Mutating a nanobody against a Roseobacteraceae tail assembly chaperone

The target is a tail assembly chaperone from Roseobacteraceae, possibly one domain of it: MDLNQLDMAEYAAAGAVLEVRHPATDEILMGDDKKPMTITLLGADSPAFKRAVQDIQAANQKRKNVSPAEQERNTVNALARATVGWSDNWTWDGQPFPYSPENCRRLYSERPWTRTQVDEFIADRANFFVKA

The starting nanobody, numbered sequentially rather than by an antibody scheme, is: EVQLVESGGGLVQPGGSLRLSCAASGFTIDGYYMAWFRQAPGKEREFVAESPSARRTKYGASVVGRFTMSRDDSKNTVYLQMNSLRAEDTAVYYCAAGAGLAALREYQYWGQGTLVTVSS

Nothing here is measured; all structures and effects on binding are computed predictions.

Step 1 is D30L, in CDR1. With it installed, the nanobody is predicted to prove a superior binder. Asp30 rests against the target's Trp113, while Leu30 keeps that contact and also reaches the target's Pro23. A nonpolar side chain probably suits these two rings better than a carboxylate does. This becomes the running best.

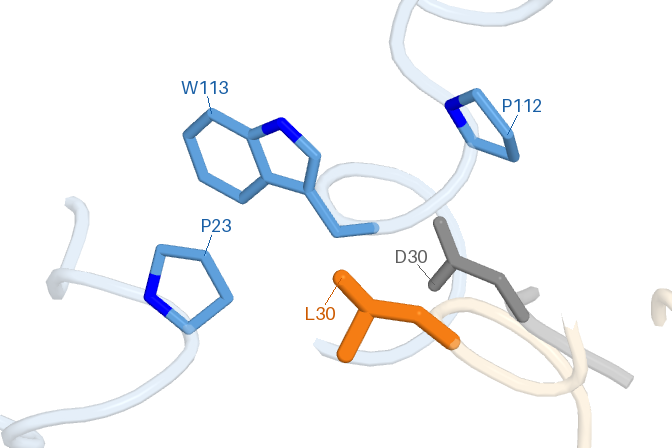
D30L near target Pro23, Pro112 and Trp113, with the old side chain gray, the new one orange and target residues blue. In every panel, a dashed line is a polar contact in that particular model; a bond that most other predictions lack is treated as absent in the text.

Step 2 pairs L30D with T57I in CDR2. With both, the binder is expected to grip the target worse. Going back to aspartate gives up the target's Pro23, and CDR3 loses some packing too. Binder position 57 has no steady contact as either residue. Undoing step 1 could explain the loss, but T57I is not tested alone. Neither mutation is kept.

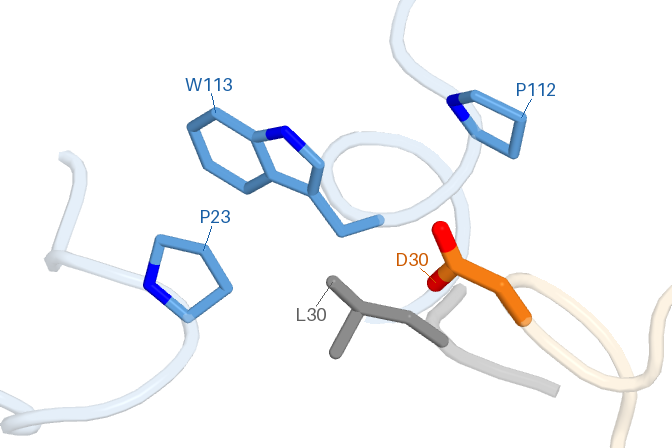
L30D beside target Pro23, Pro112 and Trp113.

Step 3 is K58N, in CDR2, and with it the predicted affinity falls. Neither lysine nor asparagine holds a steady contact here, and the binder's Gln108 even gains a hydrogen bond to the target's Gln71. The contacts don't explain this result. Lys58 stays.

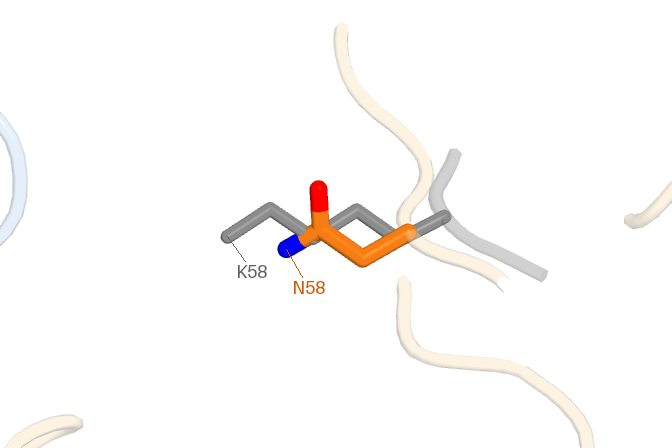
K58N, with no target residue near enough to draw.

Step 4 combines P52D in CDR2 with L101M in CDR3. Carrying them, the nanobody is predicted to bind far worse than the running best. Beforehand, Pro52 lies against the target's Glu120, and Leu101 nestles among the target's Phe49, Thr75, Ala78 and Leu79. The mutant cannot be placed reliably, so there are no new contacts to read. An aspartate might repel Glu120, but the blame cannot be divided. Both are dropped.

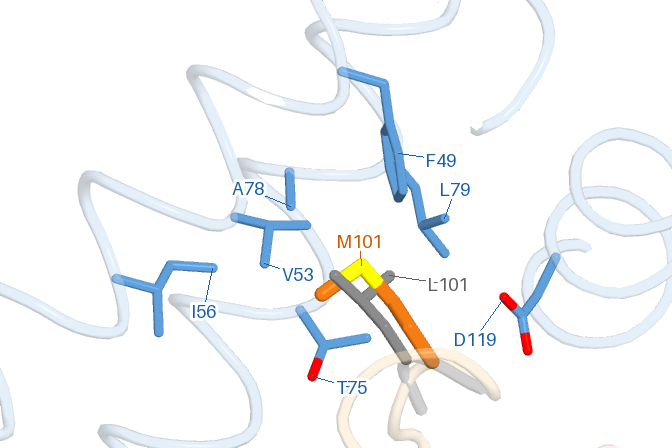
L101M with target residues including Phe49, Thr75, Ala78 and Leu79.

Step 5 is Y32R, in CDR1, and its computed binding outcome against the running best is a loss. Tyr32 hydrogen bonds to the target's Glu72. You might expect arginine to form a salt bridge there, but it bonds instead to the target's Gln71 and Pro68 backbone. Some packing is gained elsewhere, while the binder's Tyr33 and Leu101 lose touch with the target's Thr116 and Phe49, respectively. An aromatic ring may seat the loops better, and Tyr32 is retained.

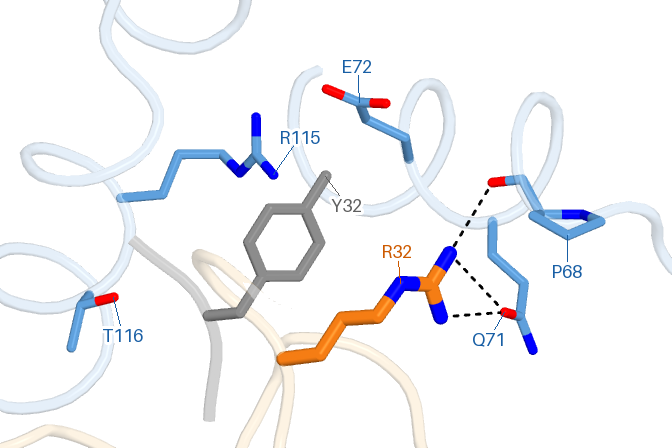
Y32R near target Pro68, Gln71 and Glu72.

Step 6 is Y33F, next door in CDR1. With this installed, the design is expected to prove a far inferior binder. Tyr33 touches the target's Thr116, Asp119 and Glu120 and hydrogen bonds to Asp119. Phenylalanine only leans on Asp119. Since the two differ by just a hydroxyl, that hydrogen bond probably anchors the ring against this target helix. Tyr33 stays.

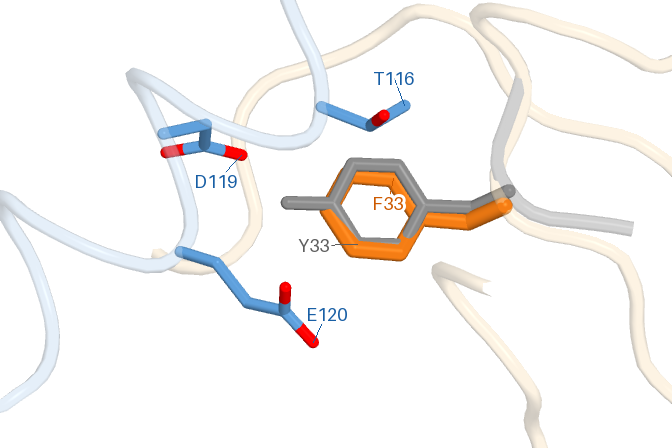
Y33F with target Thr116, Asp119 and Glu120.

Step 7 is L101W, with which the modelled affinity falls sharply. Tryptophan contacts the target's Ile56 and Thr75 and hydrogen bonds to the latter, but gives up leucine's contacts with Phe49, Ala78 and Leu79. The binder's Leu104 also comes away from the target's Ile56. The indole is likely too bulky for this mostly nonpolar pocket, and the mutation is discarded.

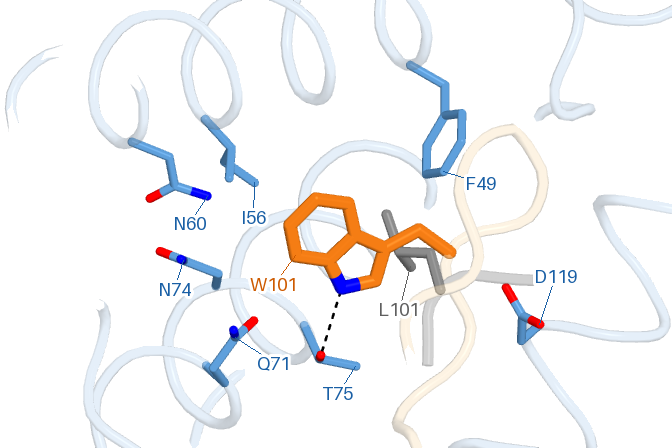
L101W among target residues including Phe49, Ile56 and Thr75.

Step 8 is R55G, in CDR2. Carrying it, the nanobody is predicted to bind much worse than the running best. Arg55 reaches a target loop, forming a salt bridge with Asp26 and a hydrogen bond to the backbone of Ala24. Glycine does neither and only grazes the target's Glu120, which loses its salt bridge to the binder's Arg56. Lost polar contacts and a floppier CDR2 may both contribute. Arg55 remains.

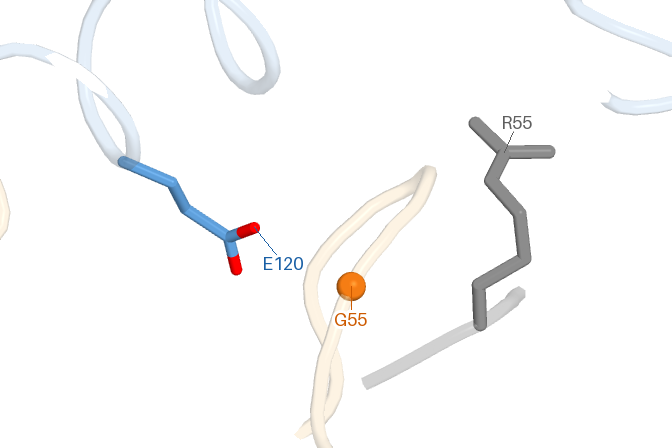
R55G near target Glu120, with the old binder overlaid on the new pose.

Step 9 is L101P, and its predicted binding outcome relative to the running best is a gain. Proline keeps the target's Phe49 and Thr75 and trades Ala78 and Leu79 for Ile56. Elsewhere CDR3 sheds a little packing, while the binder's Val2, Leu30 and Pro52 settle against the target's Pro68, Pro112 and Thr116, respectively. A compact nonpolar ring plausibly fits the pocket while stiffening the loop. The running best now carries D30L and L101P.

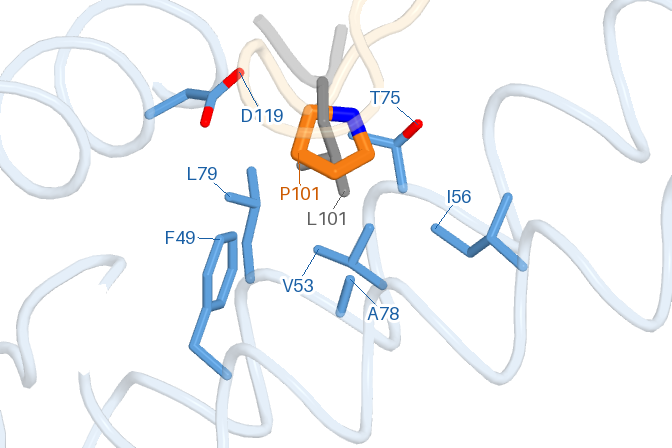
L101P with target residues including Phe49, Ile56, Thr75, Ala78 and Leu79.

Step 10 is G31D, in CDR1, and with it the binder is expected to grip the target far worse. Gly31 skims the target's Pro112, Arg115 and Thr116. Aspartate makes no firm contact either, and its neighbors suffer: the binder's Leu30 leaves the target's Pro112 and Trp113, and its Tyr32 stops packing against the target's Glu72. There may be too little room for a side chain here. Gly31 is kept.

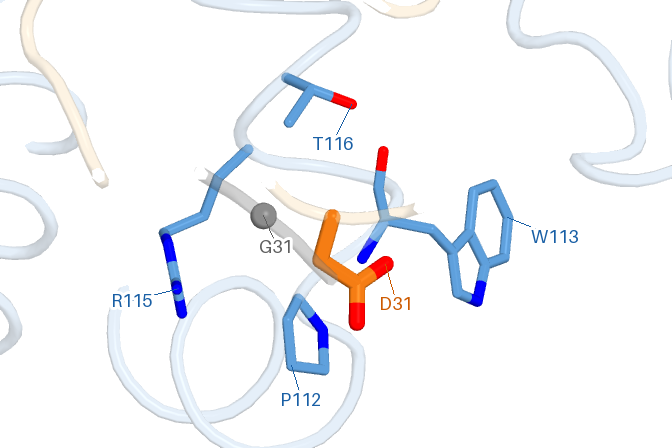
G31D beside target Pro112, Trp113, Arg115 and Thr116.

Step 11 is P101S. With serine installed, the nanobody is predicted to prove an inferior binder. Proline's packing with the target's Phe49, Ile56 and Thr75 gives way to a backbone hydrogen bond with the target's Asp119. Other contacts appear, but the binder's Pro52 loses its backbone bond to the target's Thr116. A small polar residue probably leaves the pocket underfilled, so Pro101 stays.

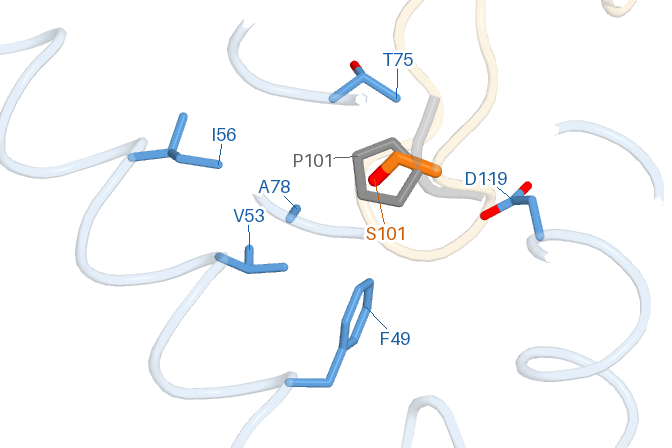
P101S near target Phe49, Ile56, Thr75 and Asp119.

Step 12 brings L30F and Y32R together, and the computed affinity drops steeply. In the running best, Leu30 sits on the target's Pro112 and Trp113, and Tyr32 engages the target's Glu72. No trustworthy placement emerges for the mutant. Y32R is already unfavorable in step 5, on a different background, but the share due to L30F is unknown. Neither is carried forward.

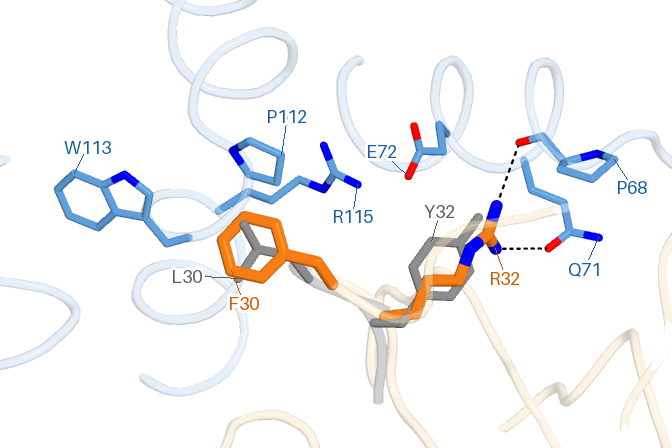
Y32R and L30F with target residues including Glu72, Pro112 and Trp113.

Step 13 is E106T, in CDR3. Carrying it, the nanobody is modelled as binding far worse than the running best. Glu106 only brushes the target's Asn60, and threonine only brushes the target's Gln71, so direct contacts explain little. The whole binder shifts, however: its Arg105 pairs with the target's Asp119, and its Tyr32 loses the hydrogen bond to the target's Glu72. Glu106 may help shape CDR3, and it is retained.

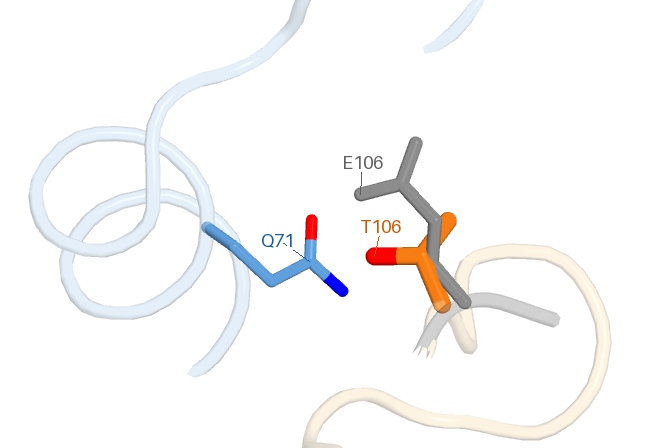
E106T near target Gln71, with the old binder overlaid on the new pose.

Step 14 is G31I plus P52K, and the predicted binding outcome against the running best is a large loss. Ile31 presses on the target's Glu72, Pro112 and Arg115, but the binder's Leu30 and Tyr32 lose the same packing as in step 10. Lys52 forms a salt bridge with the target's Asp119, replacing proline's contacts with Thr116 and Glu120. The new contacts apparently fail to repay those displaced, though either mutation could be responsible. Both are rejected.

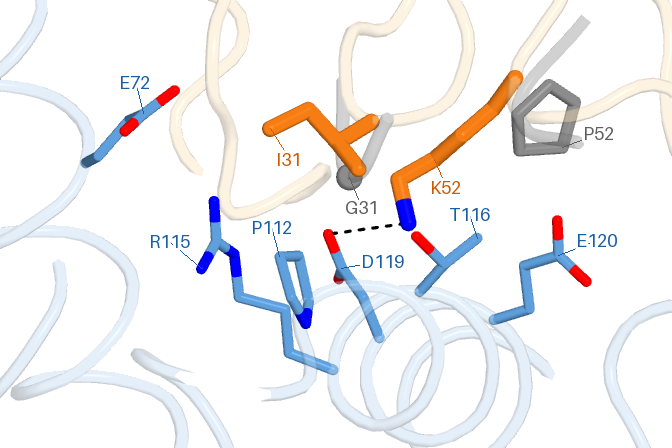
G31I and P52K with target Glu72, Pro112, Arg115, Thr116, Asp119 and Glu120.

Step 15 is L30D plus Y32W. With these installed, the nanobody is predicted to prove a superior binder. Trp32 preserves tyrosine's packing and hydrogen bond with the target's Glu72 and spreads onto the target's Pro68 and Gln71. Asp30 keeps the target's Pro112 but loses Trp113, and the binder's Arg55 no longer rests on the target's Asp26. A broader ring that still donates a hydrogen bond is a plausible explanation, but neither mutation is isolated on this background. Both are kept.

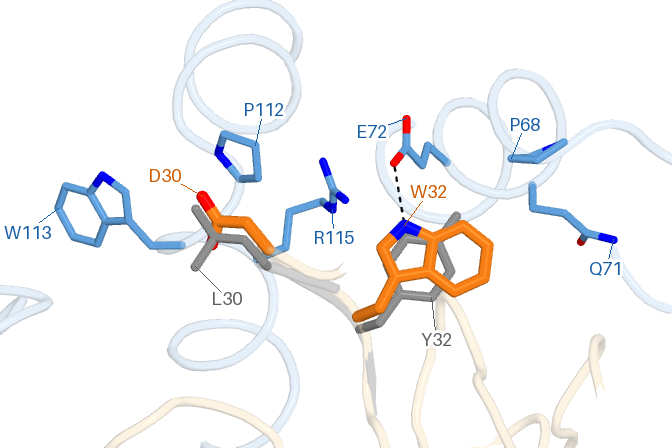
Y32W and L30D with target Pro68, Gln71, Glu72, Pro112 and Trp113.

That design is the best overall, predicted to bind far better than the start, with a confidently modelled interface. Position 30 is back to aspartate, so the net mutations are Y32W and L101P.

Its sequence is: EVQLVESGGGLVQPGGSLRLSCAASGFTIDGWYMAWFRQAPGKEREFVAESPSARRTKYGASVVGRFTMSRDDSKNTVYLQMNSLRAEDTAVYYCAAGAGPAALREYQYWGQGTLVTVSS

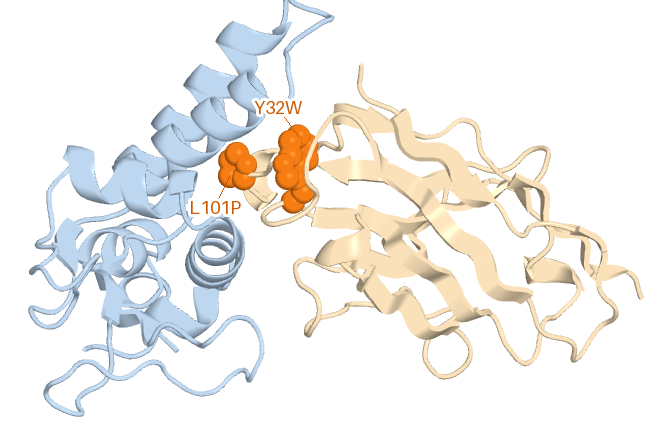
The whole final complex, with the target pale blue, the binder pale orange and side chains that differ from the start as orange spheres.

For this target, the predictions favor a compact nonpolar residue at binder position 101, facing the target's Phe49, Ile56 and Thr75, with proline the best of those tried. They favor aromatic hydrogen bond donors in CDR1: tryptophan or tyrosine at 32 for the target's Glu72, and tyrosine at 33 for its Asp119. Position 30 is more negotiable, since leucine wins the direct comparison but the best design has aspartate.

In CDR2 they favor keeping Pro52 against the target's Thr116, though it is only ever changed alongside another mutation, and keeping the basic residues. In the final complex, the binder's Arg55 bonds to the target's Ala24 backbone, and its Arg56 and Lys58 form salt bridges with the target's Glu120. On the binder, they argue against a bulky or small polar residue at 101, arginine at 32, removing the hydroxyl at 33, and replacing Gly31 or Glu106, which seem to matter despite hardly contacting the target.